The target is a bacterial DUF1844 domain-containing protein.

Target sequence: MNNNELFVTLISSLTSQAWIQLGKIKNPINDTIEKNLEAASISIDMLTMIQDKTKNNLEEYESKLLDQSLSDLKMNFVFEKNKKDVVKEEEKPEEKKKDSKKKESKKK

Starting nanobody, numbered sequentially along the chain: QLQLVESGGGLVQAGGSMRLSCAASRNVFNLAVGWHRQAPGKQRELVAKIWLGQTAYADSVKGRFTISRDNTKNTVYLQMNSLKVEDTAVYYCAARDIMIGRDYWGQGTQVTVSS

Modelled complex:
Amino acid sequence: MNNNELFVTLISSLTSQAWIQLGKIKNPINDTIEKNLEAASISIDMLTMIQDKTKNNLEEYESKLLDQSLSDLKMNFVFEKNKKDVVKEEEKPEEKKKDSKKKESKKK
Amino acid sequence: QLQLVESGGGLVQAGGSMRLSCAASRNVFNLAVGWHRQAPGKQRELVAKIWLGQTAYADSVKGRFTISRDNTKNTVYLQMNSLKVEDTAVYYCAARDIMIGRDYWGQGTQVTVSS
């Protein structure tokens, strides 16, 4: 793979991990939803760091991919964090509402 | 568009070894790639899969089969050791793009294990 292909591969890999950690996509190895907002935050921070360190050094398609991925991930992180905060405040949440798996279709 | 082409199948004696190859028409590093098999009269079953360095195996093949990939050749391998007559099947390569939920299948390669 050349460096441009490696870059896109890296960004896509981190993006996929972040979506899994947001609980929006199943882990394809065990087919489970593995929501972990702390891990998702770290994955988003890594993508943000890559964006900052590559500023003015990306081809247009690379910059657009990274911008779009970060925009979507940050919006959904805030949404999931707010949902977690509400559940925590409600005390005894009876998980009839954990049904967020249709989210694997959202990011297409 | 993604095309998957299996190769490496054939006839082998029980206890022997064989390596299957799945050649992809483009890079599949970010896809979940796996091997499935279908014996005559049986449903297709998962054998092994690989995604970003993580692997999983069916219980019936653990310790005998190894899935691996060579990204420089866009190829995924299934190393099959200690083959049994029960391993006789058509073996299919499959890939899944988890971001869009799309599956891609090869046409299969026959593996026959003789006693």
């Amino acid at each position: 793979m050349n460096n441009n292909e490696l870059f896109v591969t890296l960004i896509s890999s981190l993006t996929s991990q972040a979506w899994i950690q947001l609980g929006k996509i199943k882990n394809p190895i065990n087919d489970t939803i593995e929501k972990n907002l702390e891990a998702a935050s770290i994955s988003i921070d890594m993508l943000t760091m890559i964006q900052d360190k590559t500023k003015n050094n990306l081809e247009e398609y690379e910059s657009k991919l990274l911008d779009q991925s970060l925009s979507d991930l940050k919006m959904n992180f805030v949404f999931e964090k707010n949902k977690k905060d509400v559940v925590k405040e409600e005390e005894k949440p009876e998980e009839k509402k954990k049904d967020s798996k249709k989210k694997e279709s959202k990011k297409k | 568009q993604l095309q998957l082409v299996e190769s490496g199948g054939g006839l082998v004696q029980a206890g022997g070894s064989m390596r299957l190859s799945c050649a992809a028409s483009r890079n599949v590093f970010n896809l979940a790639v796996g091997w499935h098999r279908q014996a005559p009269g049986k449903q297709r079953e998962l054998v092994a899969k690989i995604w970003l360095g993580q692997t999983a195996y069916a219980d019936s093949v653990k310790g005998r089969f190894t899935i691996s990939r060579d990204n420089t050749k866009n190829t995924v391998y299934l190393q099959m050791n200690s083959l049994k007559v029960e391993d006789t099947a058509v073996y299919y390569c499959a890939a899944r793009d988890i971001m869009i939920g799309r599956d891609y299948w090869g046409q299969g390669t026959q593996v026959t294990v003789s006693s």

Nothing here is measured at the bench: the structures and all effects on binding are a model's predictions.

The first mutant carries A32->L in the binder's CDR1, and per the model it probably does not alter affinity for the target. Alanine rests against target P28, and leucine does the same. Binder W51 picks up a contact with target S16, but with no evident benefit, so the starting design stays in place.

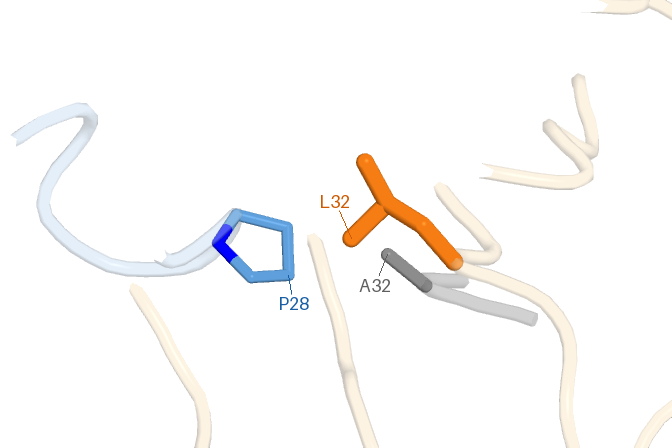
A32->L beside target P28, with the old side chain in gray, the new one in orange and the target in blue. In every panel, a dashed line is a polar contact in that particular model; the description keeps to bonds found in a majority of the models.

Following I98->M in CDR3, the predicted complex is much less stable. Isoleucine lies against I25 and P28 in a target loop, whereas the methionine mutant cannot be placed on the target with confidence. Both side chains are hydrophobic, which suggests that shape matters here and that a flexible, unbranched chain is a poor substitute.

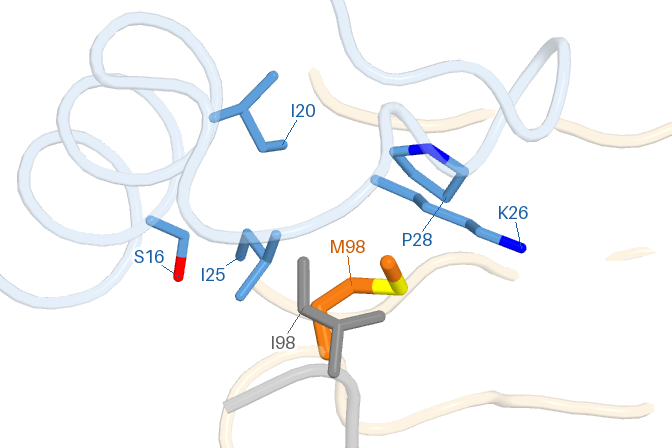
I98->M with target S16, I20, I25, K26 and P28.

N30->Q in CDR1 is predicted to be unfavorable for binding. Asparagine only grazes target V8, T9, S12 and S13, while glutamine settles against T9. The amide group is retained, so the likely problem is the extra methylene, which may carry it away from a good position along this polar helix face.

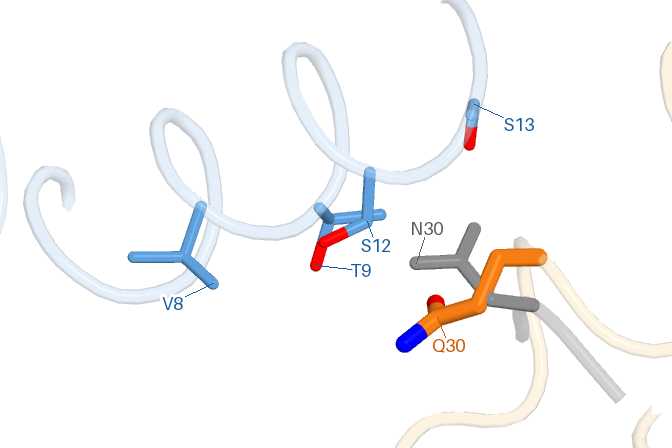
N30->Q with target V8, T9, S12 and S13.

Per the model, A56->I in CDR2 probably lowers affinity. Alanine just reaches target I29, and isoleucine presses against it, but binder K49 loses its hydrogen bond to the backbone of that same residue. The added hydrophobic contact may come at the price of disturbing how the target loop sits against CDR2.

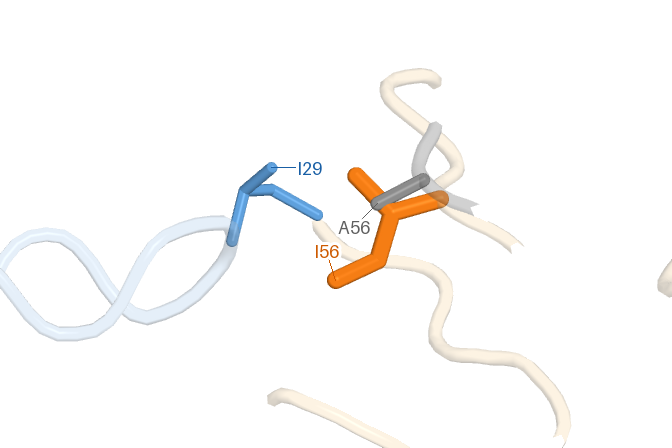
A56->I beside target I29.

With K49->Y in CDR2, the modelled complex is far less stable. Lysine hydrogen-bonds to the backbone of target P28 and I29, lies along I29 and forms a salt bridge with target D31. The tyrosine mutant has no reliable docked arrangement. A neutral aromatic ring cannot reproduce lysine's charged tip, which appears to anchor this loop.

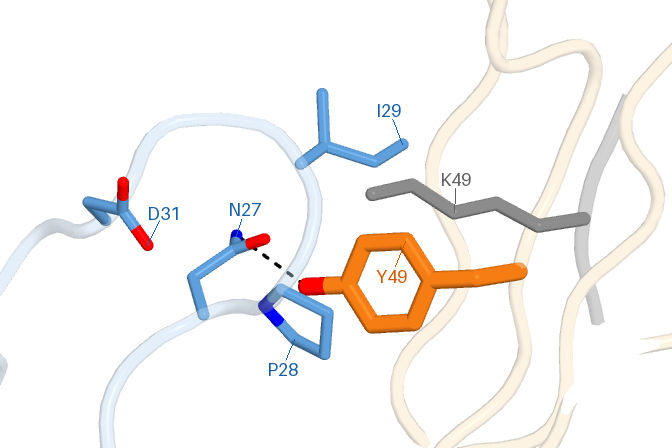
K49->Y with target N27, P28, I29 and D31.

M99->L in CDR3 is computed to be favorable for binding. Methionine contacts target S16 and W19, while leucine sits against S12 and S16, a turn earlier along the helix. The shorter, branched side chain may fit more snugly over these small residues, with less flexibility to give up on binding. This mutant becomes the best design so far.

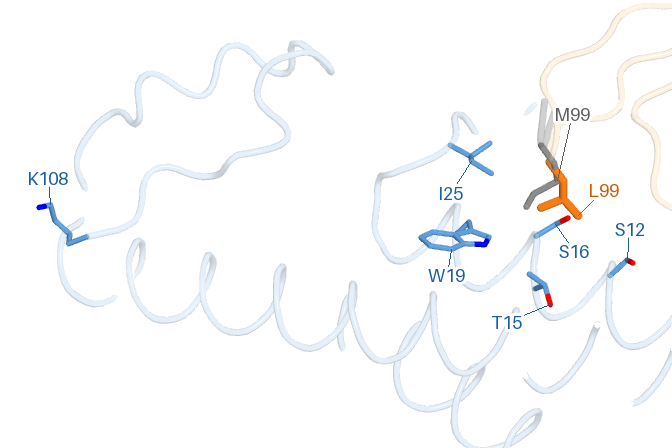
M99->L with target S12, T15, S16, W19, I25 and K108.

According to the model, adding L52->K in CDR2 probably boosts affinity. Leucine merely brushes target S13, whereas lysine forms a hydrogen bond with it. A long side chain ending in a donor offers serine a polar partner that leucine cannot, which plausibly explains the gain. The best design so far now carries both M99->L and L52->K.

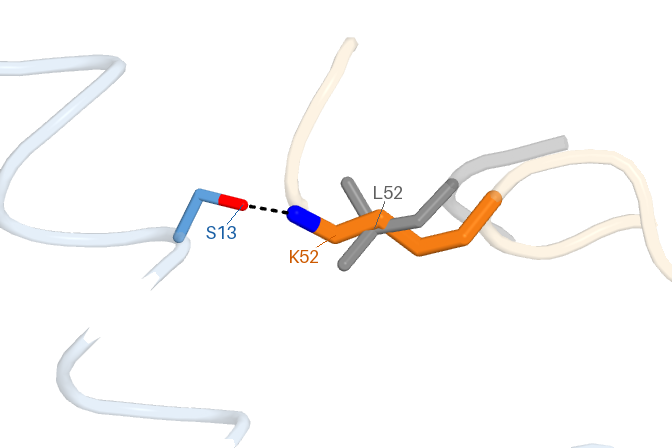
L52->K beside target S13.

Following I98->V, the computed complex is less stable. In this background, isoleucine spans target S16, I25 and P28, while valine reaches only P28. Binder K52 draws closer to target S13, but that does not make up the difference. Valine keeps the branching and is one carbon smaller, so it probably underfills the space between helix and loop.

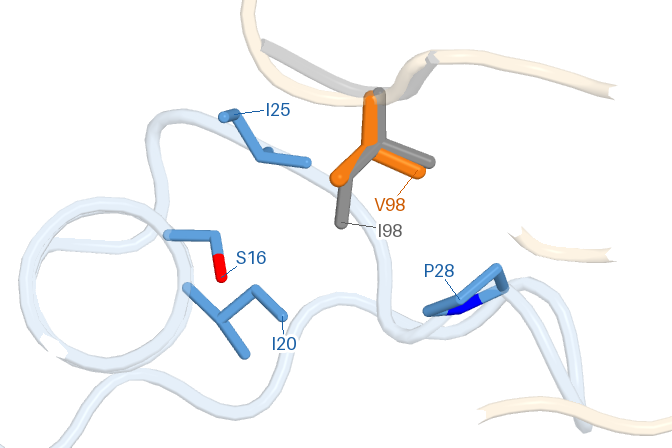
I98->V with target S16, I20, I25 and P28.

A32->L, now made in the design with K52 and L99, is predicted to be neutral for binding. Either side chain leans on target P28, as in the starting background. Leucine seems to fit without finding anything further to grip, and alanine is retained.

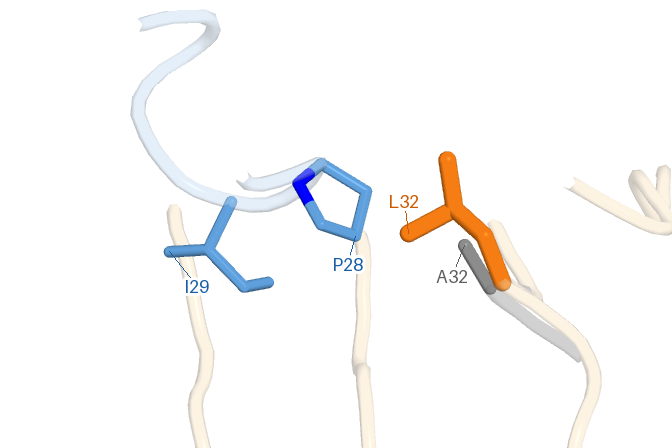
A32->L with target P28 and I29.

Per the model, A56->F probably leaves affinity unchanged. Despite its size, phenylalanine makes only the glancing contact with target I29 that alanine does. Unlike isoleucine at this position, the ring may lie clear of the loop, neither helping nor crowding it. The mutation is not adopted at this step.

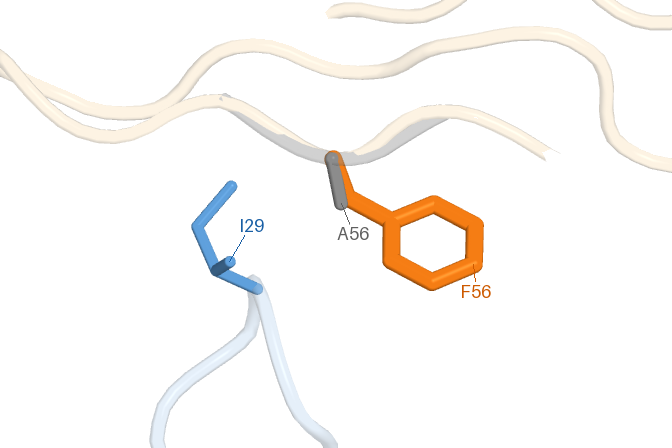
A56->F beside target I29.

After N27->G, N30->S and A56->L together, the predicted complex is much less stable. Binder N27 rests on target M1, and glycine keeps no lasting contact. Binder N30, which in the best design so far hydrogen-bonds to the backbone of target T9 and lies against S12 and S13, gives way to a serine that just skims S12. Leucine at 56 presses on target I29, and binder K52 gains a hydrogen bond to the backbone of target S13. The weakened CDR1 contacts are a plausible cause, but the three effects cannot be separated.

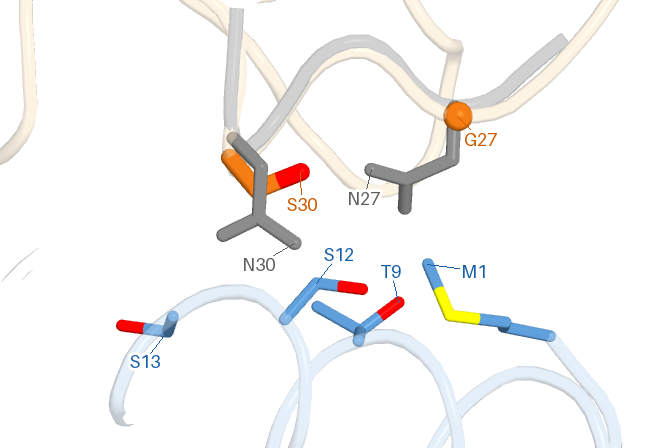
N30->S and N27->G with target M1, T9, S12 and S13.

The combination of L31->D, A56->F and I100->T is predicted to be favorable for binding. Binder positions 31 in CDR1 and 100 in CDR3 make no persistent contact with the target before or after, and position 56 still only grazes target I29. Elsewhere, binder N27 gains a hydrogen bond to target T9, while binder I98 loses touch with target I25. Direct contacts at the mutated sites do not explain the gain. Since A56->F alone is neutral, the two polar replacements may help by adjusting the binder's loops, though neither is tested by itself. All three mutations pass into the best design so far.

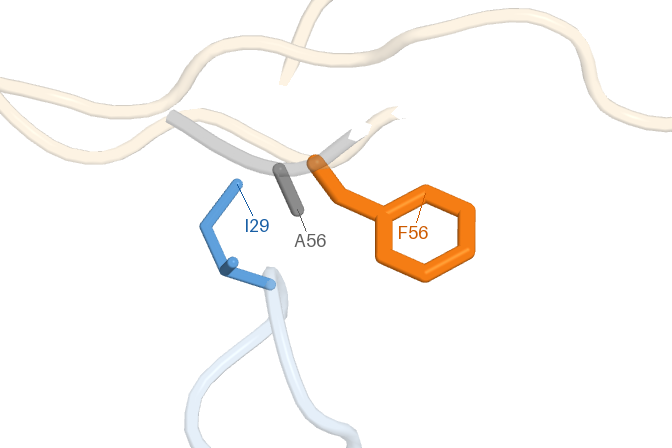
A56->F, one of three simultaneous mutations, beside target I29.

The model indicates that I98->L probably does not alter affinity. Isoleucine now contacts target S16 and P28, and leucine keeps only P28. Valine also keeps only P28 yet fares worse, so the contacts alone do not distinguish them. Leucine may be tolerated because it preserves isoleucine's volume in a branched shape. Isoleucine stays.

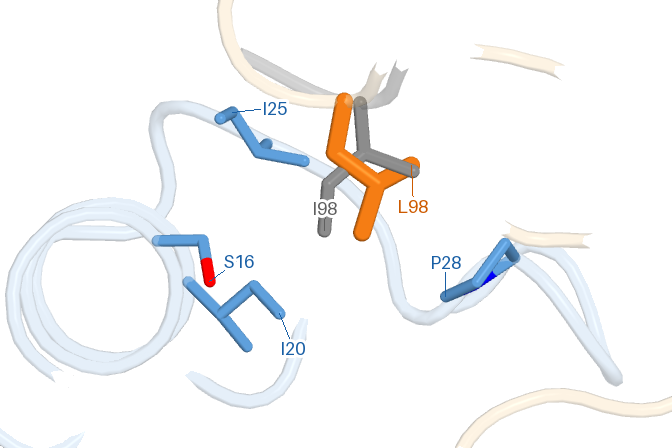
I98->L with target S16, I20, I25 and P28.

Following K52->F, R96->E and I98->V, the modelled complex is far less stable. Phenylalanine gives up lysine's hydrogen bond to target S13 and hardly meets that residue. At 96 in CDR3, arginine has no regular target partner, and glutamate reverses the charge while making faint contact with target P28. Valine keeps target P28 but loses S16. Earlier single mutants suggest costs at both 52 and 98, although each mutation's share of this loss is unknown.

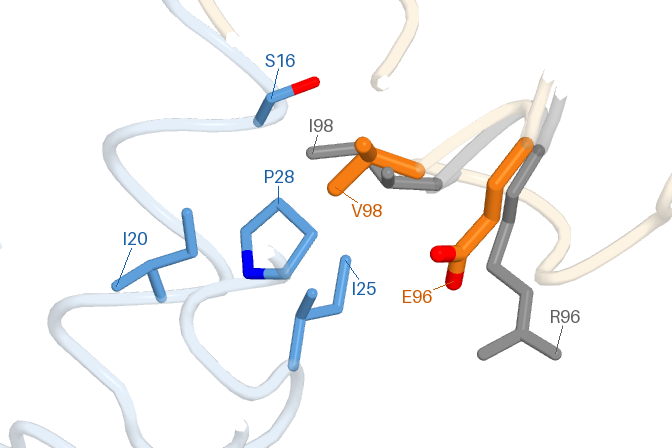
I98->V and R96->E with target S16, I20, I25 and P28.

I50->V in CDR2 is expected to be neutral for binding. Both side chains sit at the fringe of target I29, so trimming a carbon removes little from the interface. The best design so far keeps isoleucine.

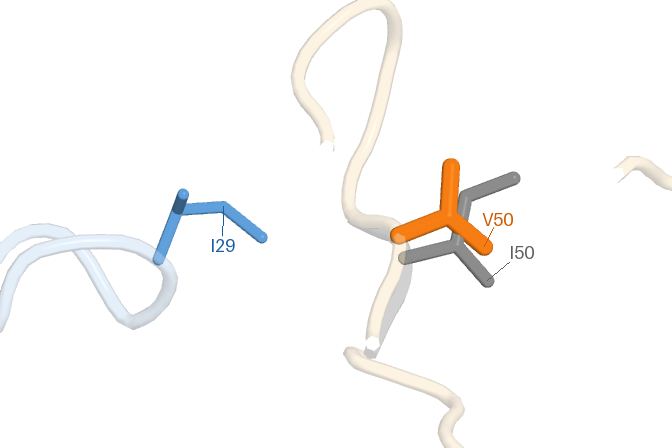
I50->V beside target I29.

Per the model, N30->H probably lowers affinity sharply. Histidine keeps asparagine's hydrogen bond to the backbone of target T9 and its contact with S13, but lies against T9 in place of S12. That modest shift does not by itself explain so large a loss. Taken with the glutamine mutant, it suggests that this site suits asparagine's compact shape better than a larger polar group.

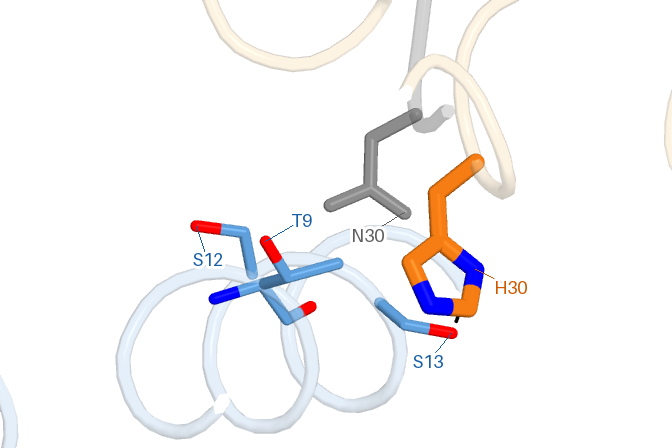
N30->H with target T9, S12 and S13.

With A32->Y, the computed complex is much less stable. Tyrosine contacts target P28 as alanine does, and binder K52 gains a hydrogen bond to the backbone of target S13, but binder Q54 loses its hydrogen bond to target N27. These changes elsewhere suggest that the rigid ring shifts the binder on the target, exceeding the room that accommodates leucine.

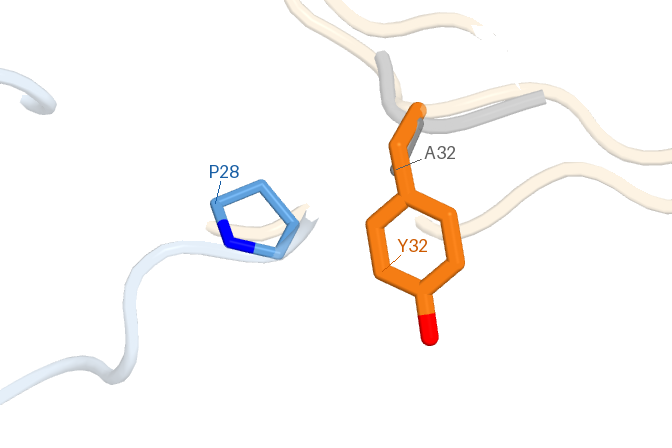
A32->Y beside target P28.

Together, F29->Q, K52->N and I98->H are predicted to be strongly unfavorable for binding. Beforehand, binder F29 in CDR1 rests on target T9, K52 hydrogen-bonds to target S13, and I98 contacts target S16 and P28. Afterwards, the binder's placement is too uncertain to assign contacts. Making two hydrophobic side chains polar while shortening a hydrogen-bond donor could weaken the hold of all three CDRs, but no single mutation can be blamed.

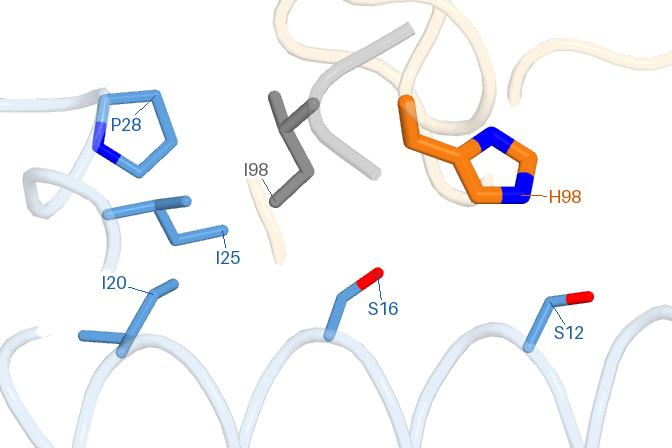
I98->H with target S12, S16, I20, I25 and P28.

The best design overall carries L31->D, L52->K, A56->F, M99->L and I100->T. It is predicted to bind far better than the starting nanobody, and its interface is modelled with confidence.

Final sequence: QLQLVESGGGLVQAGGSMRLSCAASRNVFNDAVGWHRQAPGKQRELVAKIWKGQTFYADSVKGRFTISRDNTKNTVYLQMNSLKVEDTAVYYCAARDILTGRDYWGQGTQVTVSS

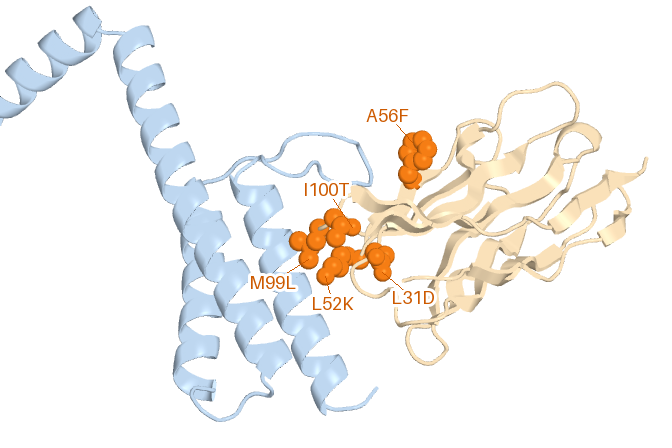
The whole final complex, with the target in pale blue, the binder in pale orange and the side chains that differ from the start as orange spheres.

The predictions favor a binder that holds both the target loop from I25 to D31 and the helix face from T9 to I20. At the loop, they favor lysine at binder position 49, which bonds to the backbone of target P28 and pairs with target D31. Binder position 98 suits a branched aliphatic side chain the size of isoleucine or leucine against target P28, and alanine suffices at 32. Binder W51 covers target I20, P28 and I29, and binder Q54 engages target N27 and I29, though neither is tested by mutation.

Along the helix, the predictions favor asparagine at binder position 30 for the backbone of target T9, a long donor such as lysine at 52 for target S13, and leucine at 99 over target S12, T15 and S16. Binder N27 and F29 both contact target T9 and seem worth keeping, as do the polar residues at binder positions 31 and 100, but the evidence for these comes only from combined mutations.

The predictions disfavor tyrosine at binder positions 32 and 49, glutamine or histidine at 30, methionine or valine at 98, and isoleucine at 56. Extra hydrophobic bulk beside target P28 and I29 brings no predicted gain on its own.